# Designing a minibinder for a Nocardia NUDIX protein

The target is a NUDIX domain-containing protein from Nocardia.

Target sequence: MSSPETARLIAGLPRKRIGAGVLFVDESDRALLVEPTYKPYWEIPGGVVEDRESPHAAAAREVREELGLTVFPGGLLVVDWVPPGLYPDDGVMFIYDGGILTTDRTDAIVLQTEELRGWSWCDDAEAAERLPAVLARRVAAARTARKVGIPMYLEDGVRISVSGR

Starting binder sequence: MSRSRYFSFYNFDDKEDYYEEAKFIVEMLAEEVDSMSDEELDAAERIVDYAAENTDPDESPELDEAIEEAQEKIEERR

Structure prediction before any mutation:
Amino acid sequence: MSSPETARLIAGLPRKRIGAGVLFVDESDRALLVEPTYKPYWEIPGGVVEDRESPHAAAAREVREELGLTVFPGGLLVVDWVPPGLYPDDGVMFIYDGGILTTDRTDAIVLQTEELRGWSWCDDAEAAERLPAVLARRVAAARTARKVGIPMYLEDGVRISVSGR
Amino acid sequence: MSRSRYFSFYNFDDKEDYYEEAKFIVEMLAEEVDSMSDEELDAAERIVDYAAENTDPDESPELDEAIEEAQEKIEERR
């Protein structure tokens, strides 16, 4: 089998888009959300996992770029399979535990103002109001995973139960 | 521009929200066509054509118009 034929087979393998983000909480278990300049709804800090970059490294890089904070993300909280919809390709989103950010850390935030208008600590009701529904489900699952100490697998923001529970 | 602006990792249950986000994506791609590599142009075409397949022009004439403009710009690059 020639090298060009093998290259065509490899190029034809299915691919998925990968994203990574970080859940930060405060002492009251509110989530840190960011407000993009270019659309009406909020997000958690995060973004695209780049070529030859792990999701964990991408999560740290995005926090540095967006908030000016250097962090080492903790344990995995969520893996969410993202069906086709806005894009023809499906994807996978990873959320890592950022832990508690104290006031001295949030006072040091330097927003990437070309892309972000602001940030806020949001409780469940505020998050539901500001986030797209799927992302609100994903953040809620991440908060639950943080409390119970077990990562959650989702599809389209919906938890998939292994034993039907 | 950050890839985060182009590549969201969630969909919308509400069609109006879907059309607004799809329009934003298609318009951003159209603005960047002149600077794209051939591979990027192919990816942009796939995204725009997919939006066309999933858009009812009667439900969102603004998105339909944005799609037509993006398709024209991509074809001009070919």

All structures here are computed rather than measured, so every effect on binding is a prediction.

## 1. R5K + S8T + Y50F + D64E

In the binder's N-terminal loop, R5 rests on target Y38, and S8 hydrogen-bonds to target R17, K39 and Y87. Binder Y50, in helix 2, covers target G85 through P88, while D64 in helix 3 makes no lasting contact. Is R5K + S8T + Y50F + D64E an upgrade?

No, more of a predicted sidegrade, and the starting sequence remains the working design. T8 keeps only the backbone bond to target R17, and F50 lets go of target L86. Together, these conservative substitutions seem tolerated.

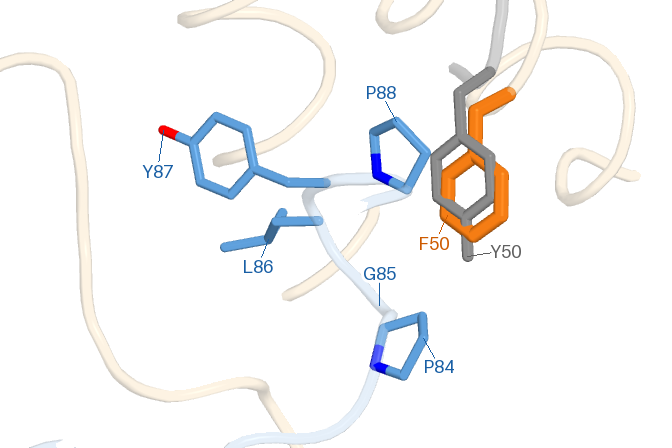
Y50F beside target P84 through P88, with the old side chain gray, the new one orange and target residues blue. Throughout, dashed lines are the polar contacts of just the one model drawn; only those that persist from model to model count as bonds in the text.

## 2. F9L + Y50L

Binder loop residue F9 nestles among target R17, I18, G19, V48 and M93, while Y50 lies on the target's G85–P88 loop. Assume F9L + Y50L is introduced. Is binding predicted to drop?

Yes, it is. L9 packs only against target G91 and M93, and L50 only against Y87 and P88. Leucine probably cannot cover what a broad aromatic ring does, though either substitution could be responsible.

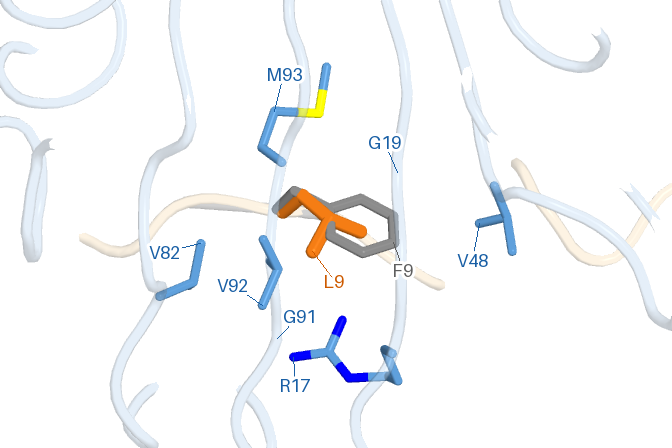
F9L among target R17, G19, V48, G91 and M93.

## 3. S4E + R5F + N11L + A22K

In the binder loop, S4 skims the target, R5 touches target Y38, and N11 hydrogen-bonds to the target backbone at P83 and L86. A22 in helix 1 grazes target L86. Does S4E + R5F + N11L + A22K weaken binding?

Yes, the predicted loss is large. The mutant cannot be placed reliably on the target, so its contacts are unknown. Leucine cannot make asparagine's side-chain hydrogen bonds, which makes N11L one plausible cause.

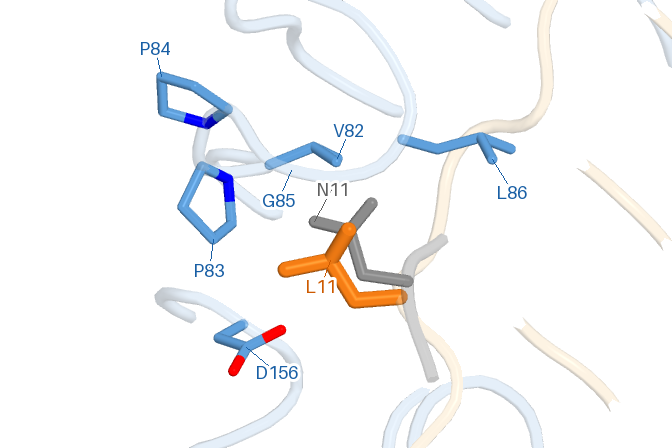
N11L with target P83, G85 and L86.

## 4. S8L + Y10H

Binder S8 hydrogen-bonds to target R17, K39 and Y87. Its loop neighbor Y10 bonds to target K39 and E43 and leans on P132, V134 and L135. What happens if we go with S8L + Y10H?

Predicted binding gets weaker. L8 keeps the R17 bond and meets target L86 and Y87, while H10 keeps the nonpolar contacts and adds target Y41. Both lose their side-chain hydrogen bonds, and new bonds from binder S4 and F7 apparently do not compensate.

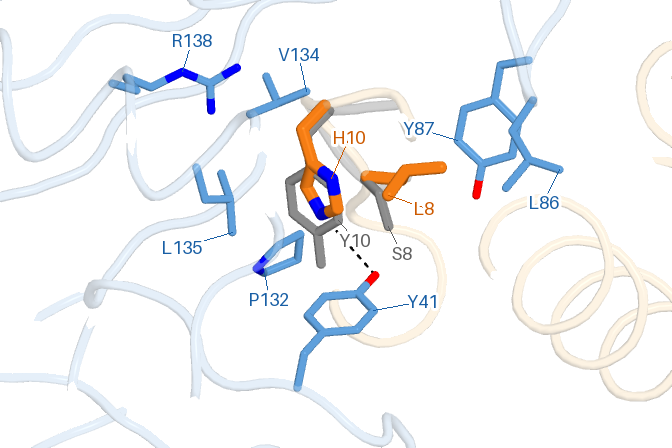
S8L and Y10H with target Y41, L86, Y87, P132, V134 and L135.

## 5. S8L + Y50F

Binder S8 offers its hydroxyl to target K39, and Y50 sits against target G85 through P88. Does the S8L + Y50F mutant bind more tightly than the working design?

No, modeled binding is weaker. F50 keeps the tyrosine's contacts, but L8 trades the bonds to target K39 and Y87 for contact with L86. That points to leucine as the cost, at least within this loop sequence.

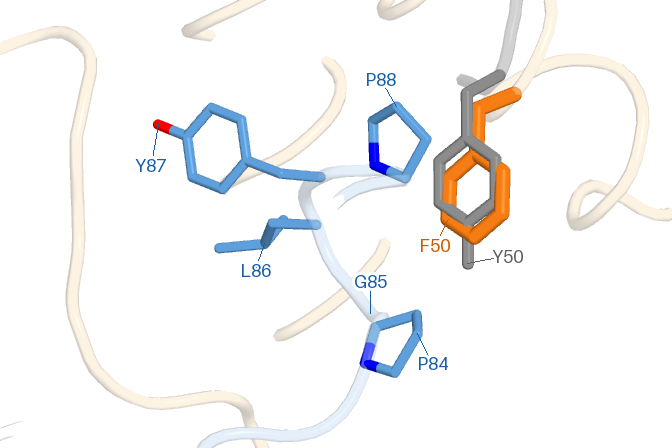
Y50F against target G85, L86, Y87 and P88.

## 6. R3K + Y50F

Binder loop residue R3 touches target V48 and forms a salt bridge with target E50. Binder Y50 covers the target loop around Y87. Does R3K + Y50F impair binding?

No, predicted binding is left intact, and the working design stays. K3 preserves the salt bridge, and F50 still meets target G85, Y87 and P88. A positive charge at position 3 and a ring at 50 appear to suffice.

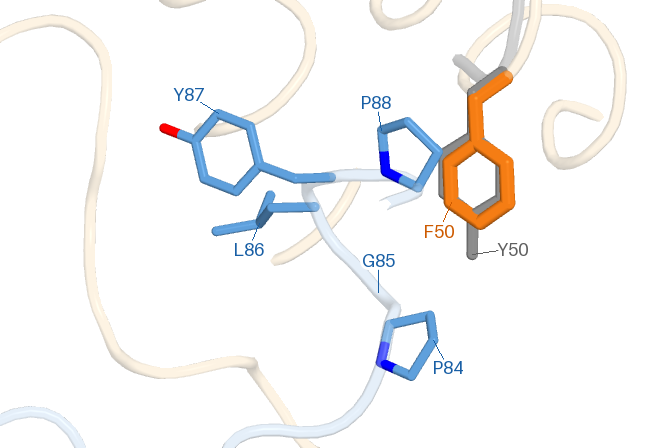
Y50F alongside target P84 through P88.

## 7. S4Y + F9V + N11T + R46D

Binder S4 brushes the target, F9 fills the pocket around target G19, and N11 bonds to target P83 and L86. R46, in binder helix 2, pairs with target D89. Is S4Y + F9V + N11T + R46D an upgrade?

No, it is a large predicted downgrade. V9 packs only against target V82 and M93, T11 bonds to target D156 instead of the backbone, and Y4 hardly engages. D46 loses the salt bridge, as does binder R3. A poorly filled pocket and lost polar pairings probably add up.

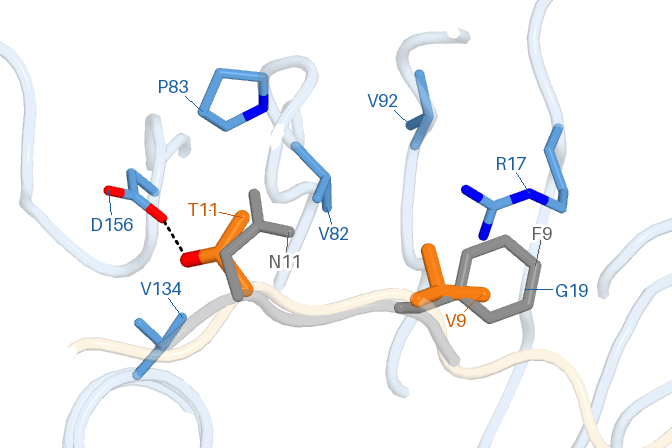
F9V and N11T with target R17, G19, V82, P83 and D156.

## 8. Y10F + R46K

Binder Y10 hydrogen-bonds to target K39 and E43, and R46 bridges to target D89. Suppose we introduce Y10F + R46K. Is binding predicted to drop?

Yes, it is predicted to drop. Lacking a hydroxyl, F10 loses those bonds while staying on the nonpolar patch. K46 keeps the charge but loses the salt bridge, perhaps because lysine has less reach. Either loss could explain the result.

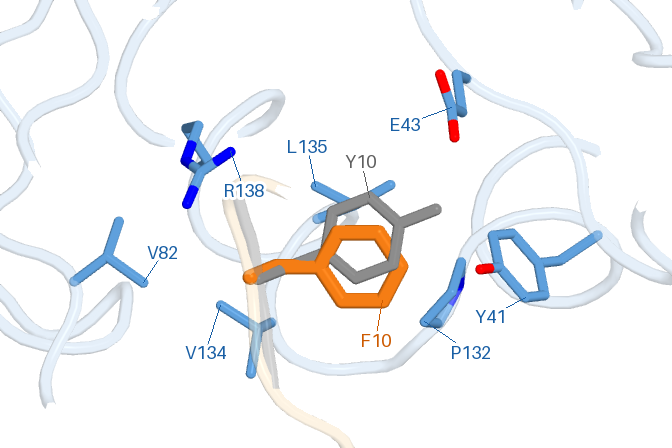
Y10F with target Y41, E43, P132, V134 and L135.

## 9. S4K + F12P

In the binder loop, S4 hovers near target Y38, V48 and the acidic E62 and E66, while F12 contacts target Y41, L86 and P132. Does S4K + F12P weaken binding?

No, it strengthens predicted binding, and this mutant becomes the working design. K4 rests on target V48, and P12 retains only target L86. Binder R3 loses its salt bridge and Y10 its hold on target E43, so the contacts do not explain the gain. Proline may stiffen the loop, or lysine may suit the nearby acids.

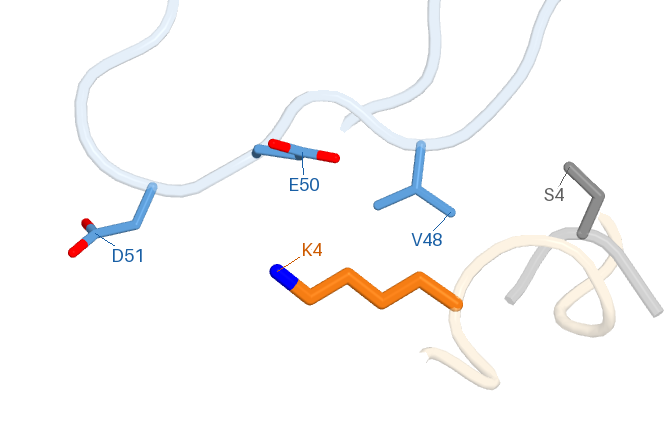
S4K near target V48, E50 and D51, with the old binder overlaid on the new pose.

## 10. S8L + D13E

Binder S8 still bonds to target R17, K39 and Y87, and loop residue D13 now touches target A133. What happens to binding with S8L + D13E?

It is predicted to weaken. L8 keeps the R17 bond but merely lies against K39, and E13 only grazes target A133 and R137. Lost hydrogen bonds may matter in this setting, as may the longer acid's looser fit.

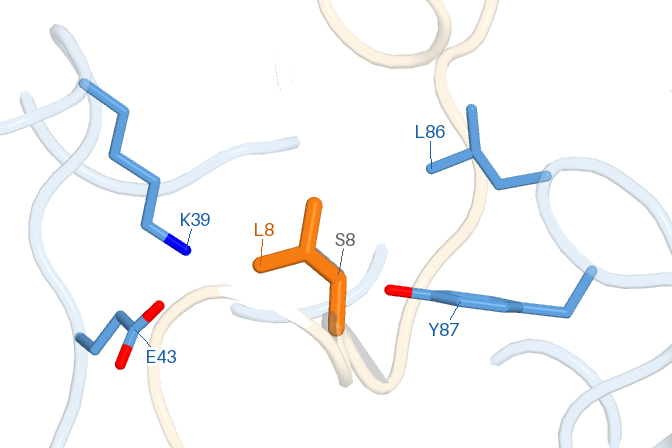
S8L with target K39, E43, L86 and Y87.

## 11. Y10R + D17S

Binder Y10 sits on target P132, V134 and L135, while D17 in helix 1 just reaches target Y41. Does the Y10R + D17S mutant bind more tightly than the working design?

No, computed binding is weaker. R10 reaches the same patch plus Y41, S17 has no stable contact, and binder S8 loses its bond to target K39. A charged side chain probably suits this nonpolar patch less well, though D17S may contribute.

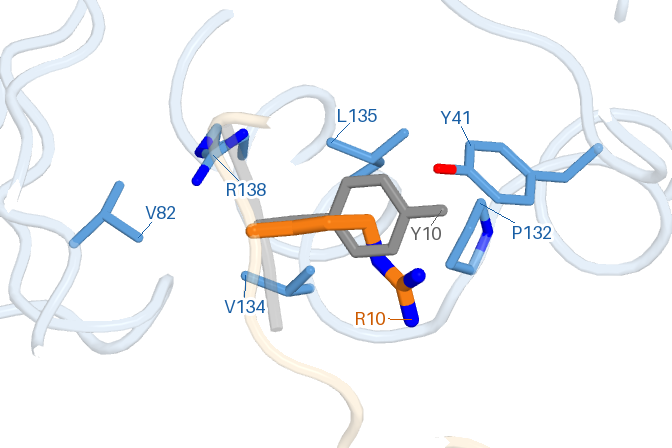
Y10R with target Y41, P132, V134, L135 and R138.

## 12. K4W + R5H + F24W + I25N

Binder K4 touches target V48, and R5 bonds to target Y38 and E115. In binder helix 1, F24 meets target Y38, and I25 meets target L86 and Y87. Does K4W + R5H + F24W + I25N impair binding?

No, predicted binding holds level, and the working design is unchanged. The tryptophans make little or no contact, H5 rests on Y38 without the E115 salt bridge, and N25 hydrogen-bonds to Y87. These positions may be forgiving, or their effects may cancel.

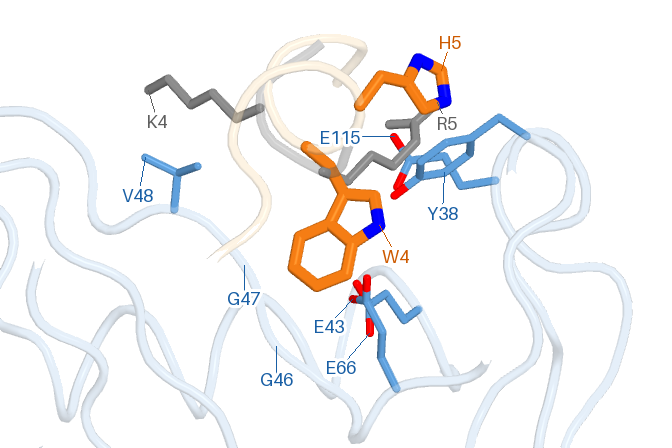
K4W and R5H near target Y38, V48 and E115, with the old binder overlaid on the new pose.

## 13. K4R + F7L

In the binder loop, K4 leans on target V48 and F7 on target Y87. Is K4R + F7L an upgrade?

No, it is predicted to be a sidegrade and is not kept. R4 finds no steady partner, while L7 contacts both V48 and Y87. Position 7 does not seem to need a ring.

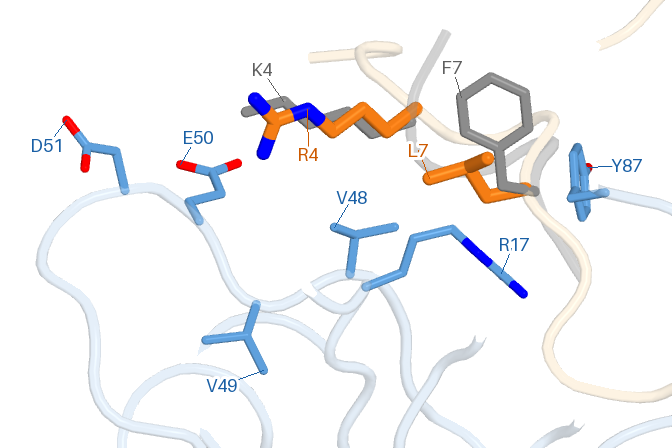
K4R and F7L with target R17, V48, E50 and Y87.

## 14. R5K + F7S + S8L + Y50F

Binder R5 bonds to target Y38 and E115, and S8 to target R17, K39 and Y87. Binder F7 and Y50 both press on that same Y87. Assume R5K + F7S + S8L + Y50F is introduced. Is binding predicted to drop?

No, it is predicted to rise, and all four substitutions enter the working design. S7 makes only glancing contact, while L8 lies against Y87 and keeps its backbone bond to R17. K5 loses the E115 salt bridge, F50 keeps the tyrosine's contacts, and binder K4 gains packing against target Y38.

Why might S8L fare differently here? Every earlier mutant carrying it retains F7, so shrinking that neighbor may let leucine take over at Y87. No mutant isolates this pairing, however.

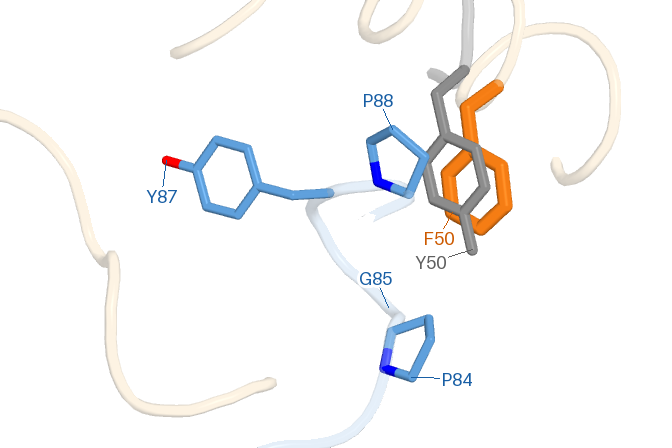
Y50F with target P84, G85, Y87 and P88.

## 15. K4Y + S7L + R46N + I47E

Binder K4 now forms salt bridges with target E43 and E66 and hydrogen bonds with Y38 and G46, while S7 makes little contact. In binder helix 2, R46 pairs with target D89 and I47 touches target Y87. Does K4Y + S7L + R46N + I47E weaken binding?

Yes, predicted binding falls sharply. Y4 merely rests on target V48, N46 loses the D89 pairing, and E47 shifts to target P88, possibly bringing like charges together near D89. L7 gains contact with target R17, V48 and Y87, but the lost salt bridges likely outweigh this.

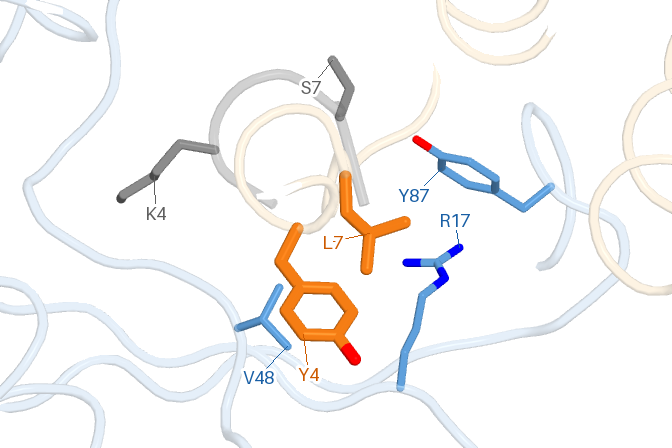
K4Y and S7L near target R17, V48 and Y87, with the old binder overlaid on the new pose.

## What does this target want from a binder?

The best design is mutant 14, which carries S4K + R5K + F7S + S8L + F12P + Y50F and is predicted to bind far better than the start.

Final sequence: MSRKKYSLFYNPDDKEDYYEEAKFIVEMLAEEVDSMSDEELDAAERIVDFAAENTDPDESPELDEAIEEAQEKIEERR

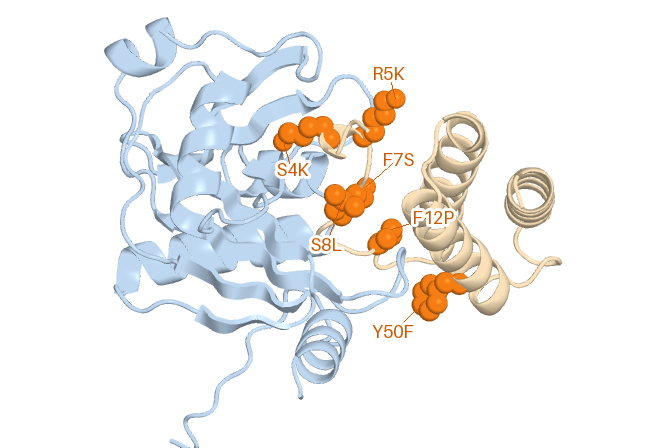
The final complex, with the target pale blue, the binder pale orange and side chains that differ from the start as orange spheres.

The predictions favor an interface built around binder loop positions 9 to 11: phenylalanine in the pocket of target R17, I18, G19, V48 and M93, tyrosine on target P132, V134 and L135, and asparagine bonding to the target backbone at P83 and L86. Binder Y18, I25, I47 and an aromatic residue at 50 supply largely nonpolar cover for the target's G85–P88 loop.

They also favor positive charges facing target acids: binder R3 at E50, K4 at E43 and E66, and R46 at D89. K4 is favored together with P12, and L8 together with K5, S7 and F50.

Since substitutions always come in groups, individual blame is tentative. Still, the predictions argue against smaller aliphatic residues at binder position 9, against replacing Y10, N11 or R46, and against leucine at 8 while F7 remains.